A phenylalanine near the end of the target chain is the landmark of this site, and the starting binder surrounds it with hydrophobic side chains. The target is a PemK family protein from Candidatus Wolfebacteria, possibly just one domain of it, and the binder is a 66-residue minibinder. All structures and binding effects described here are computed, and none is measured.

Target: MKKGDIVLVSFPFTDFDNSKLRPAVVLISENNYGDVCLCFITSKIINGKDSIIINKNDNNFQKTGLKVDSTIRVGKIATLEKKIIVGKIGSISITHMKVLNKILREIFYL

Starting binder: MKREFYFRFTFIYPKPDGKLEQRTVERKIYAEADEILKELLEIFREAREKYGPLYSVEVELLRRKR

That landmark is the target's F108, met by the binder's F5, F7, I36, L37 and L61. The binder's helix lies across target I28, D35 and E81, while its third strand forms backbone hydrogen bonds with target I77 and T79. Each mutant below alters the binder and is compared with the best design so far.

## Mutant 1: the third strand

Q: What do S56M and V57I do to the starting design?

A: The mutant is a better predicted binder. Binder S56 only grazes the target, whereas methionine settles against target F11, F40 and L80. I57 keeps valine's backbone hydrogen bond to target T79. A long, flexible side chain covering a hydrophobic patch is the likelier source of the gain, though the two changes are not separated. Both are carried forward.

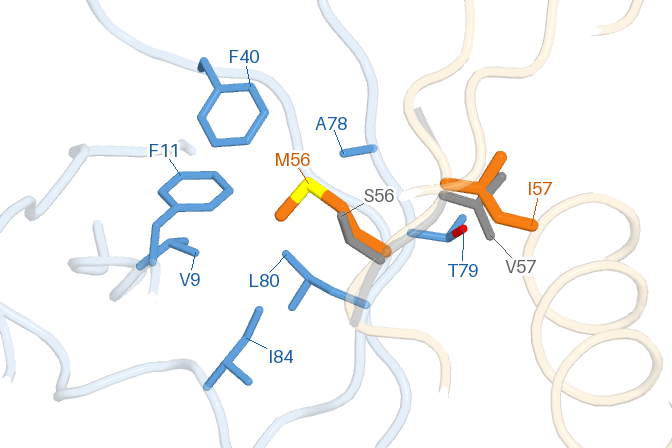
S56M and V57I near target F11, F40, T79 and L80, with old side chains in gray, new ones in orange and target residues in blue. Here and below, any dashes link polar atoms that lie close in one sampled model; some don't hold up in repeat predictions, and the text doesn't count them.

## Mutant 2: the middle of the helix

Q: What if two neighboring leucines shrink, with L40V and L41V?

A: Predicted binding is much weaker. Binder L41 nestles among target I28, E30, D35, V36, C37 and T79, but valine only skims that surface. Position 40 has little target contact either way, and binder K38 loses target I28. Shorter reach probably hurts, as may valine's poorer fit to a helical backbone.

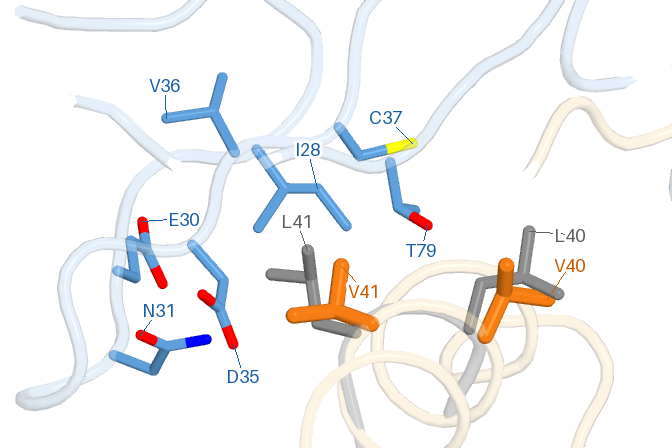
L41V and L40V with target I28, D35, C37 and T79.

## Mutant 3: helix and third strand

Q: How does the binder take L37M together with I57P?

A: The predicted effect is strongly negative, and no reliable bound structure emerges. Beforehand, binder L37 touches target I28 and F108, and I57 pairs with the backbone of target T79. Proline lacks a backbone NH and tends to disrupt strands, making it the likelier culprit, but there are no new contacts to confirm this.

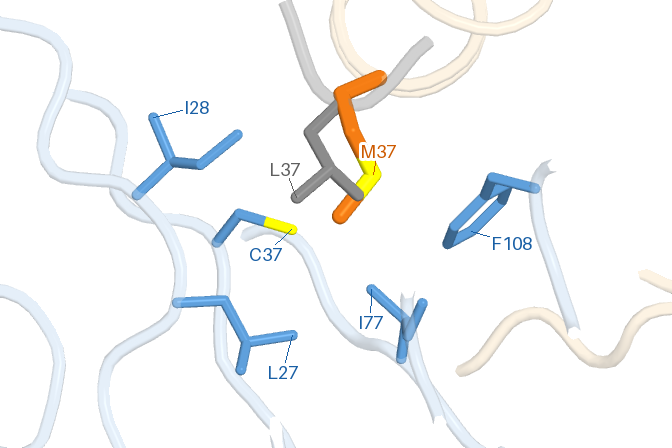
L37M with target I28 and F108.

## Mutant 4: farther along the third strand

Q: What comes of V59I and L61D?

A: Predicted binding is about the same. I59 keeps valine's backbone bond and side-chain contact with target I77. Aspartate at 61 still touches target I107 but gives up leucine's contact with F108. Meanwhile binder L40 reaches target F108, and binder R63 hydrogen-bonds to the backbone of target E106 and I107, which may offset the loss. Neither substitution is kept.

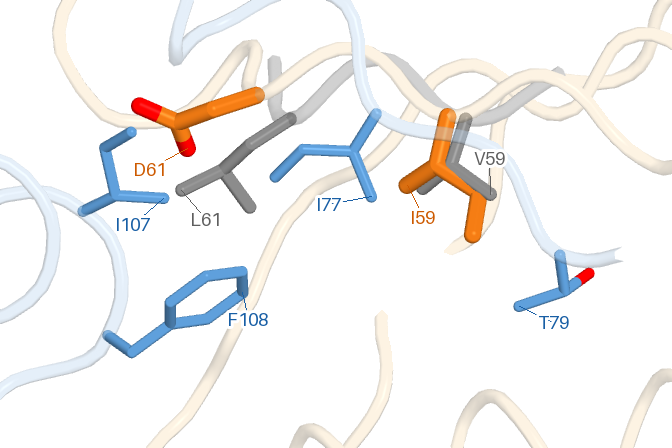
V59I and L61D with target I77, I107 and F108.

## Mutant 5: the first strand

Q: What happens when two phenylalanines turn polar, with F5H and F7E?

A: The pair is predicted to diminish binding sharply. Both original rings rest against target F108. Histidine stays in touch with it, but glutamate finds no lasting partner. Binder L41 also loses target T79, and binder V59 loses its side-chain contact with target I77. Polar groups probably make a poor enclosure for an aromatic ring.

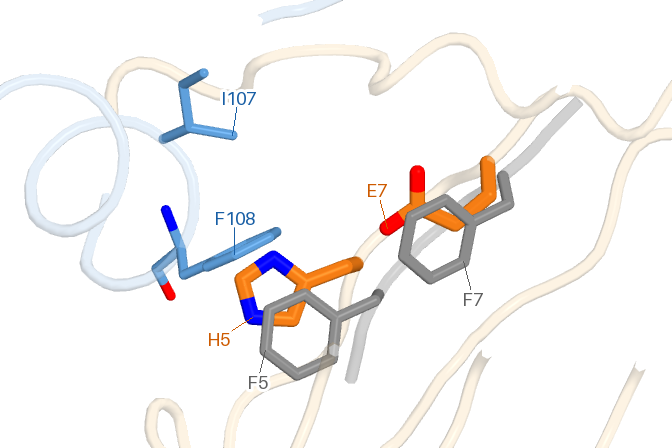
F5H and F7E with target I107 and F108.

## Mutant 6: positions 36 and 57

Q: How do the larger side chains of I36Y and I57W fare?

A: This is a far poorer predicted binder, which the modelling cannot place on the target with confidence. In the best design so far, binder I36 touches target F108 and I57 bonds to the backbone of target T79. Either new ring might crowd the interface or the binder's own core, but the cause stays unresolved.

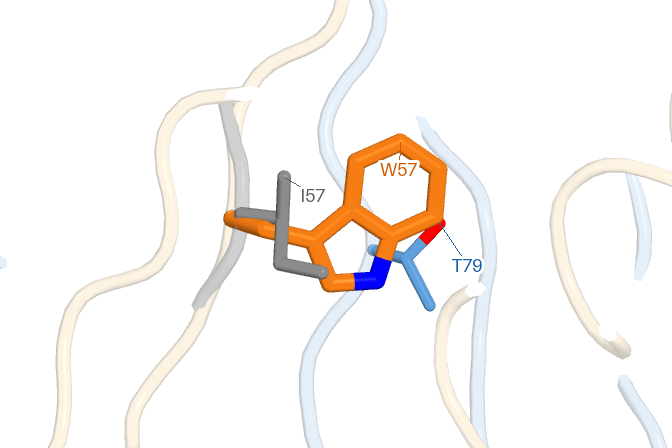
I57W with target T79.

## Mutant 7: positions 44 and 55

Q: What follows from adding charges with F44R and Y55E?

A: The mutant is predicted to bind more weakly. Binder F44 lies across target D35, T79, L80 and E81. Arginine adds a salt bridge to D35 but loses E81, and binder R48 no longer rests against E81 either. E55 touches target P12 as tyrosine does, and binder M56 gains target A78. The salt bridge apparently fails to make up for the missing rings.

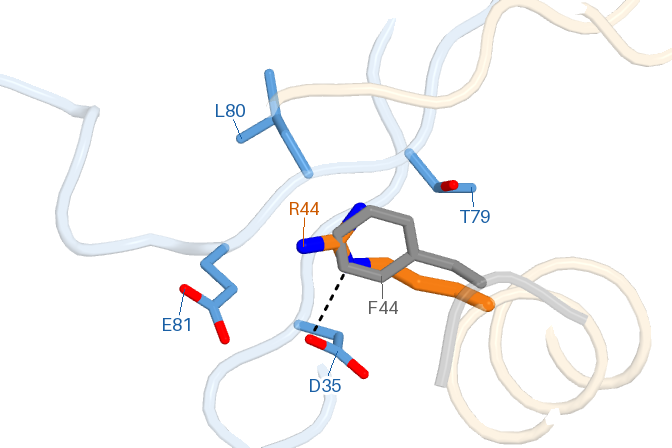
F44R with target D35, T79, L80 and E81.

## Mutant 8: second strand and helix

Q: What is the effect of K19Q with F44I?

A: Predicted binding drops steeply. Binder K19 only brushes target T14, and glutamine has no consistent contact. I44 retains target D35, T79 and L80 but, like arginine, misses E81. That hints that phenylalanine's broad, flat ring suits this surface, although such modest contact changes do not fully explain the drop.

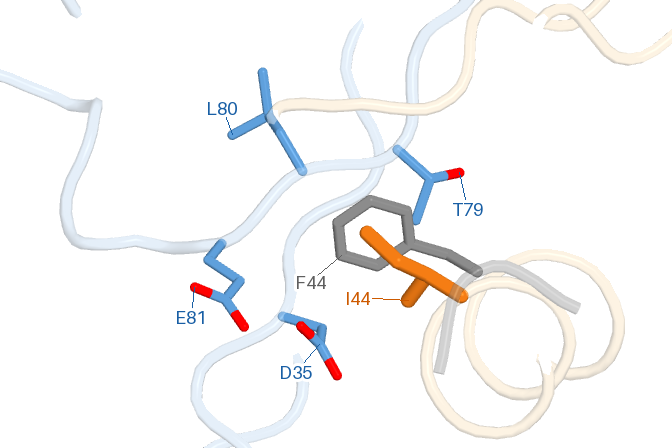
F44I with target D35, T79, L80 and E81.

## Mutant 9: positions 6 and 56

Q: Where do Y6I and M56K leave the design?

A: The predicted effect is negative. Binder position 6 has no regular target contact before or after. K56 still reaches target F11 and L80 but loses methionine's contact with F40. Lysine has a comparable length, yet its charged tip is probably unwelcome on this hydrophobic patch.

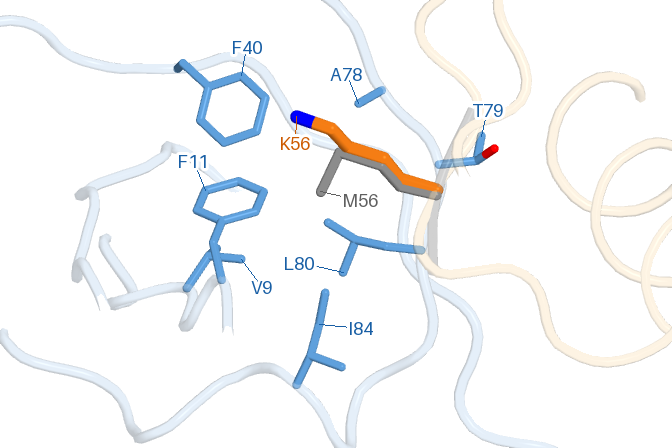
M56K with target F11, F40 and L80.

## Mutant 10: along the helix

Q: What do K38R and L40F bring?

A: They make a poorer predicted binder. R38 keeps lysine's contact with target I28 and adds a salt bridge to E30. Phenylalanine at binder position 40 reaches target I77 and F108, where leucine only grazes T79. However, binder L41 loses target T79, binder R48 loses its salt bridge to target D35, and binder V59 loses its side-chain contact with target I77. The bulky ring may be nudging its neighbors out of place.

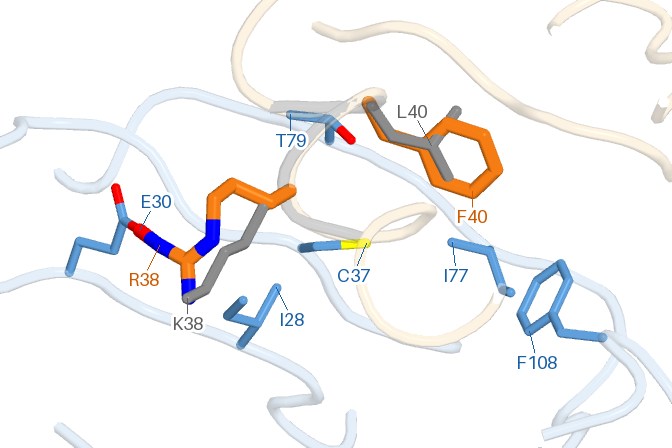
L40F and K38R with target I28, E30, I77 and F108.

## Mutant 11: first and third strands

Q: What about introducing hydroxyl groups with F5Y and V59S?

A: The pair is predicted to boost binding. Y5 keeps the ring contact with target F108 and adds a hydrogen bond to its backbone. S59 preserves the backbone pairing with target I77 but gives up valine's side-chain contact, and binder L40 now meets I77.

Binder A33 also gains target F108, and binder R64 bonds to the backbone of target I107, while binder L37 and L41 lose target F108 and T79, respectively. Tyrosine's new bond is a plausible contributor, but neither substitution is tested alone. Both join the best design so far.

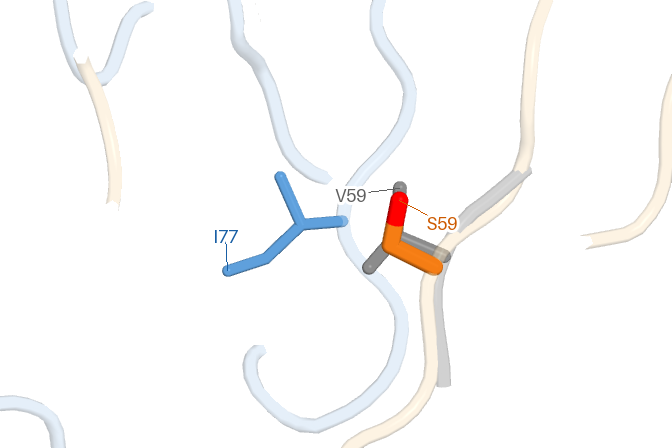
V59S with target I77.

## Mutant 12: positions 40 and 56

Q: How do two valines, L40V and M56V, compare with the residues they replace?

A: The mutant is predicted to bind much more weakly. V40 loses leucine's contact with target I77 and only skims C37 and T79. V56 holds target L80 but falls short of F11 and F40, which methionine reaches. Binder L37 regains target F108, yet valine seems too short at one or both positions.

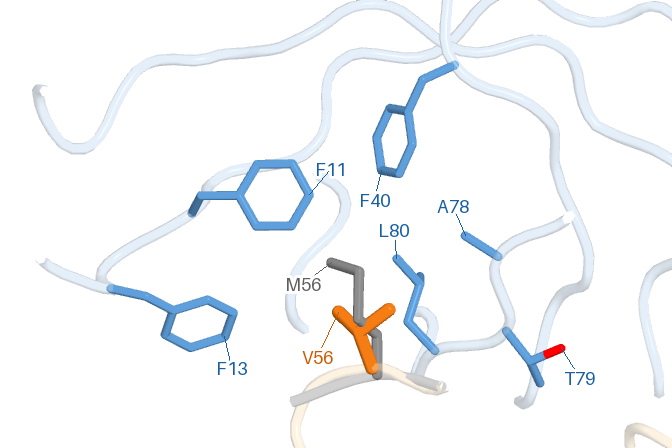
M56V with target F11, F40 and L80.

## Mutant 13: positions 11 and 55

Q: What happens with F11R and Y55F?

A: The predicted effect is roughly neutral. Binder position 11 makes no lasting target contact with either side chain. F55 trades tyrosine's contact with target P12 for target F11, F13 and I84, and binder G18 gains a backbone bond to target T14. These additions bring no clear advantage, and the mutant is set aside.

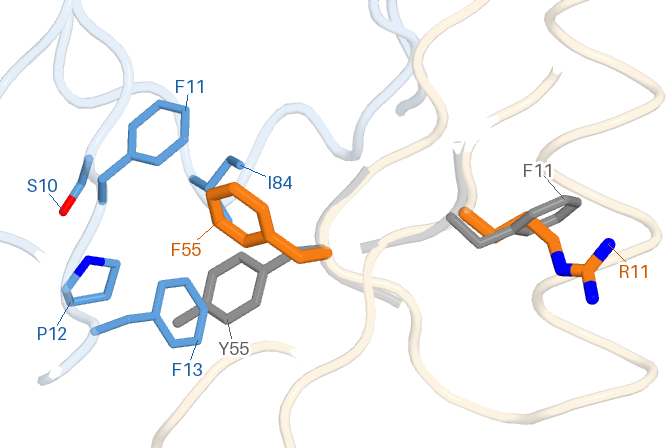
Y55F and F11R with target F11, P12, F13 and I84.

## Mutant 14: positions 14 and 55

Q: And if Y55F is paired with P14L?

A: Predicted binding is essentially unchanged. Leucine at binder position 14 reaches target P12, where proline has no stable contact. F55 keeps target P12 and adds F11 and I84. The contacts do not explain why this extra hydrophobic coverage fails to help, and neither change is carried forward.

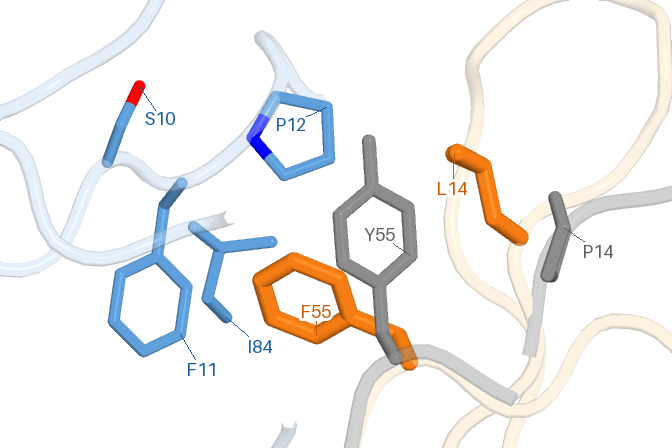
Y55F and P14L with target F11, P12 and I84.

## Mutant 15: positions 15 and 55

Q: What does K15M do alongside Y55F?

A: The mutant is a comparable predicted binder and is not adopted. Neither lysine nor methionine at binder position 15 engages the target consistently, while F55 again adds target F11 and I84 to P12. Across these pairings, tyrosine and phenylalanine look interchangeable at position 55.

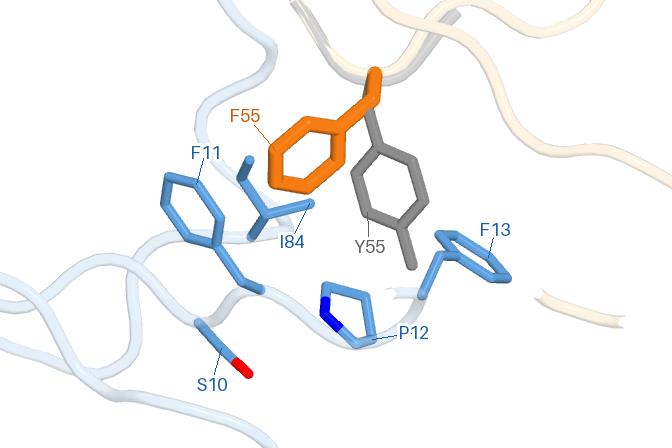
Y55F with target F11, P12 and I84.

## Mutant 16: positions 48 and 60

Q: How does the interface respond to R48W and E60K?

A: Predicted binding stays about level. Binder R48 forms salt bridges with target D35 and E81, whereas tryptophan leans on E81 and hydrogen-bonds to it. Binder R45 picks up a salt bridge to target E81, and binder E49 bonds to target Y33, perhaps compensating. Position 60 only grazes the target with either charge. The best design so far stands.

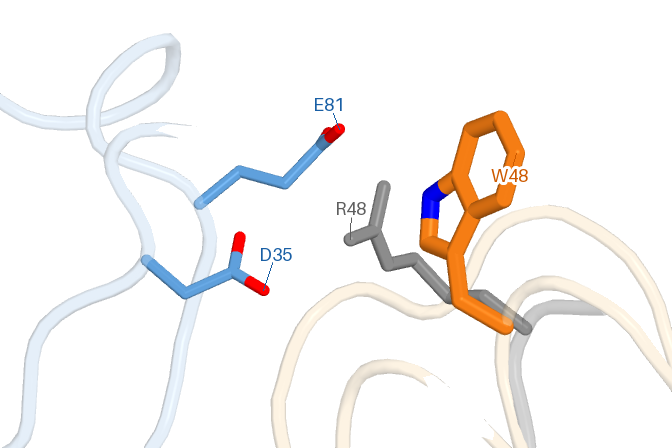
R48W with target D35 and E81.

## Mutant 17: positions 5 and 40

Q: What results from Y5L and L40S?

A: The predicted effect is large and negative. L5 touches target F108 but cannot make tyrosine's hydrogen bond. S40 loses target I77 and only brushes C37 and T79. Binder K38, L61 and R64 also lose, respectively, target I28, F108 and a hydrogen bond to Y109. The interface seems to loosen broadly, and either substitution could be responsible.

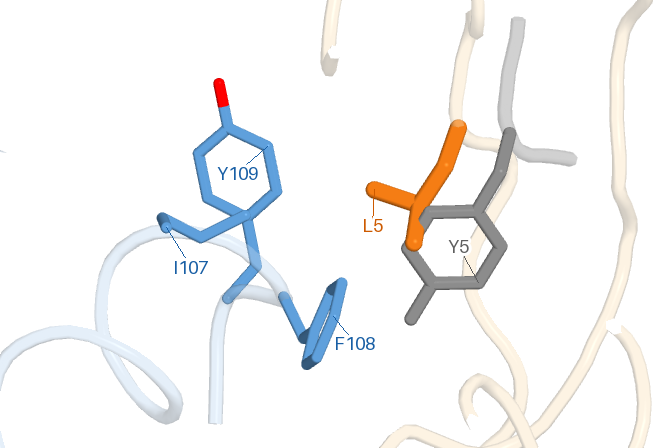
Y5L with target I107, F108 and Y109.

## The overall best design

Mutant 11 comes out on top, carrying F5Y, S56M, V57I and V59S. It is a far better predicted binder than the starting design, with a confidently modelled interface.

Final binder: MKREYYFRFTFIYPKPDGKLEQRTVERKIYAEADEILKELLEIFREAREKYGPLYMIESELLRRKR

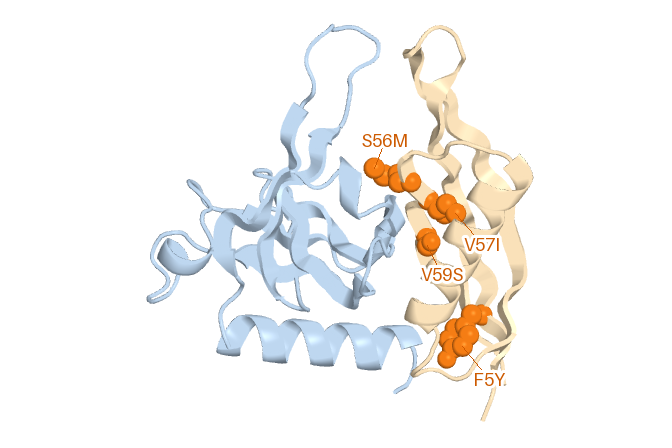
The final complex, with the target in pale blue, the binder in pale orange and side chains that differ from the start as orange spheres.

## What this target wants

The predictions favor a hydrophobic enclosure for target F108, with aromatic rings at binder positions 5 and 7, supported by A33, I36 and L61. Tyrosine at 5 also reaches the target's backbone.

On the binder's helix, they favor leucine at 41 against target I28 and C37, leucine at 40 against target I77, and phenylalanine at 44 across target D35, T79, L80 and E81. Arginine at 48 complements the two acidic residues, though a mutant with tryptophan there does about as well.

The binder's third strand should keep its backbone pairing with target T79 and I77, made by I57 and S59. Methionine at 56 suits the patch of target F11, F40 and L80, and either tyrosine or phenylalanine serves at 55.

Because the substitutions come in pairs, the warnings are inferences. The predictions argue against polar replacements at binder positions 5 and 7, smaller side chains at 40 and 41, bulky rings at 36 and 40, losing the ring at 44, lysine or valine at 56, and proline or tryptophan at 57. They favor preserving close hydrophobic fit over adding a salt bridge at its expense.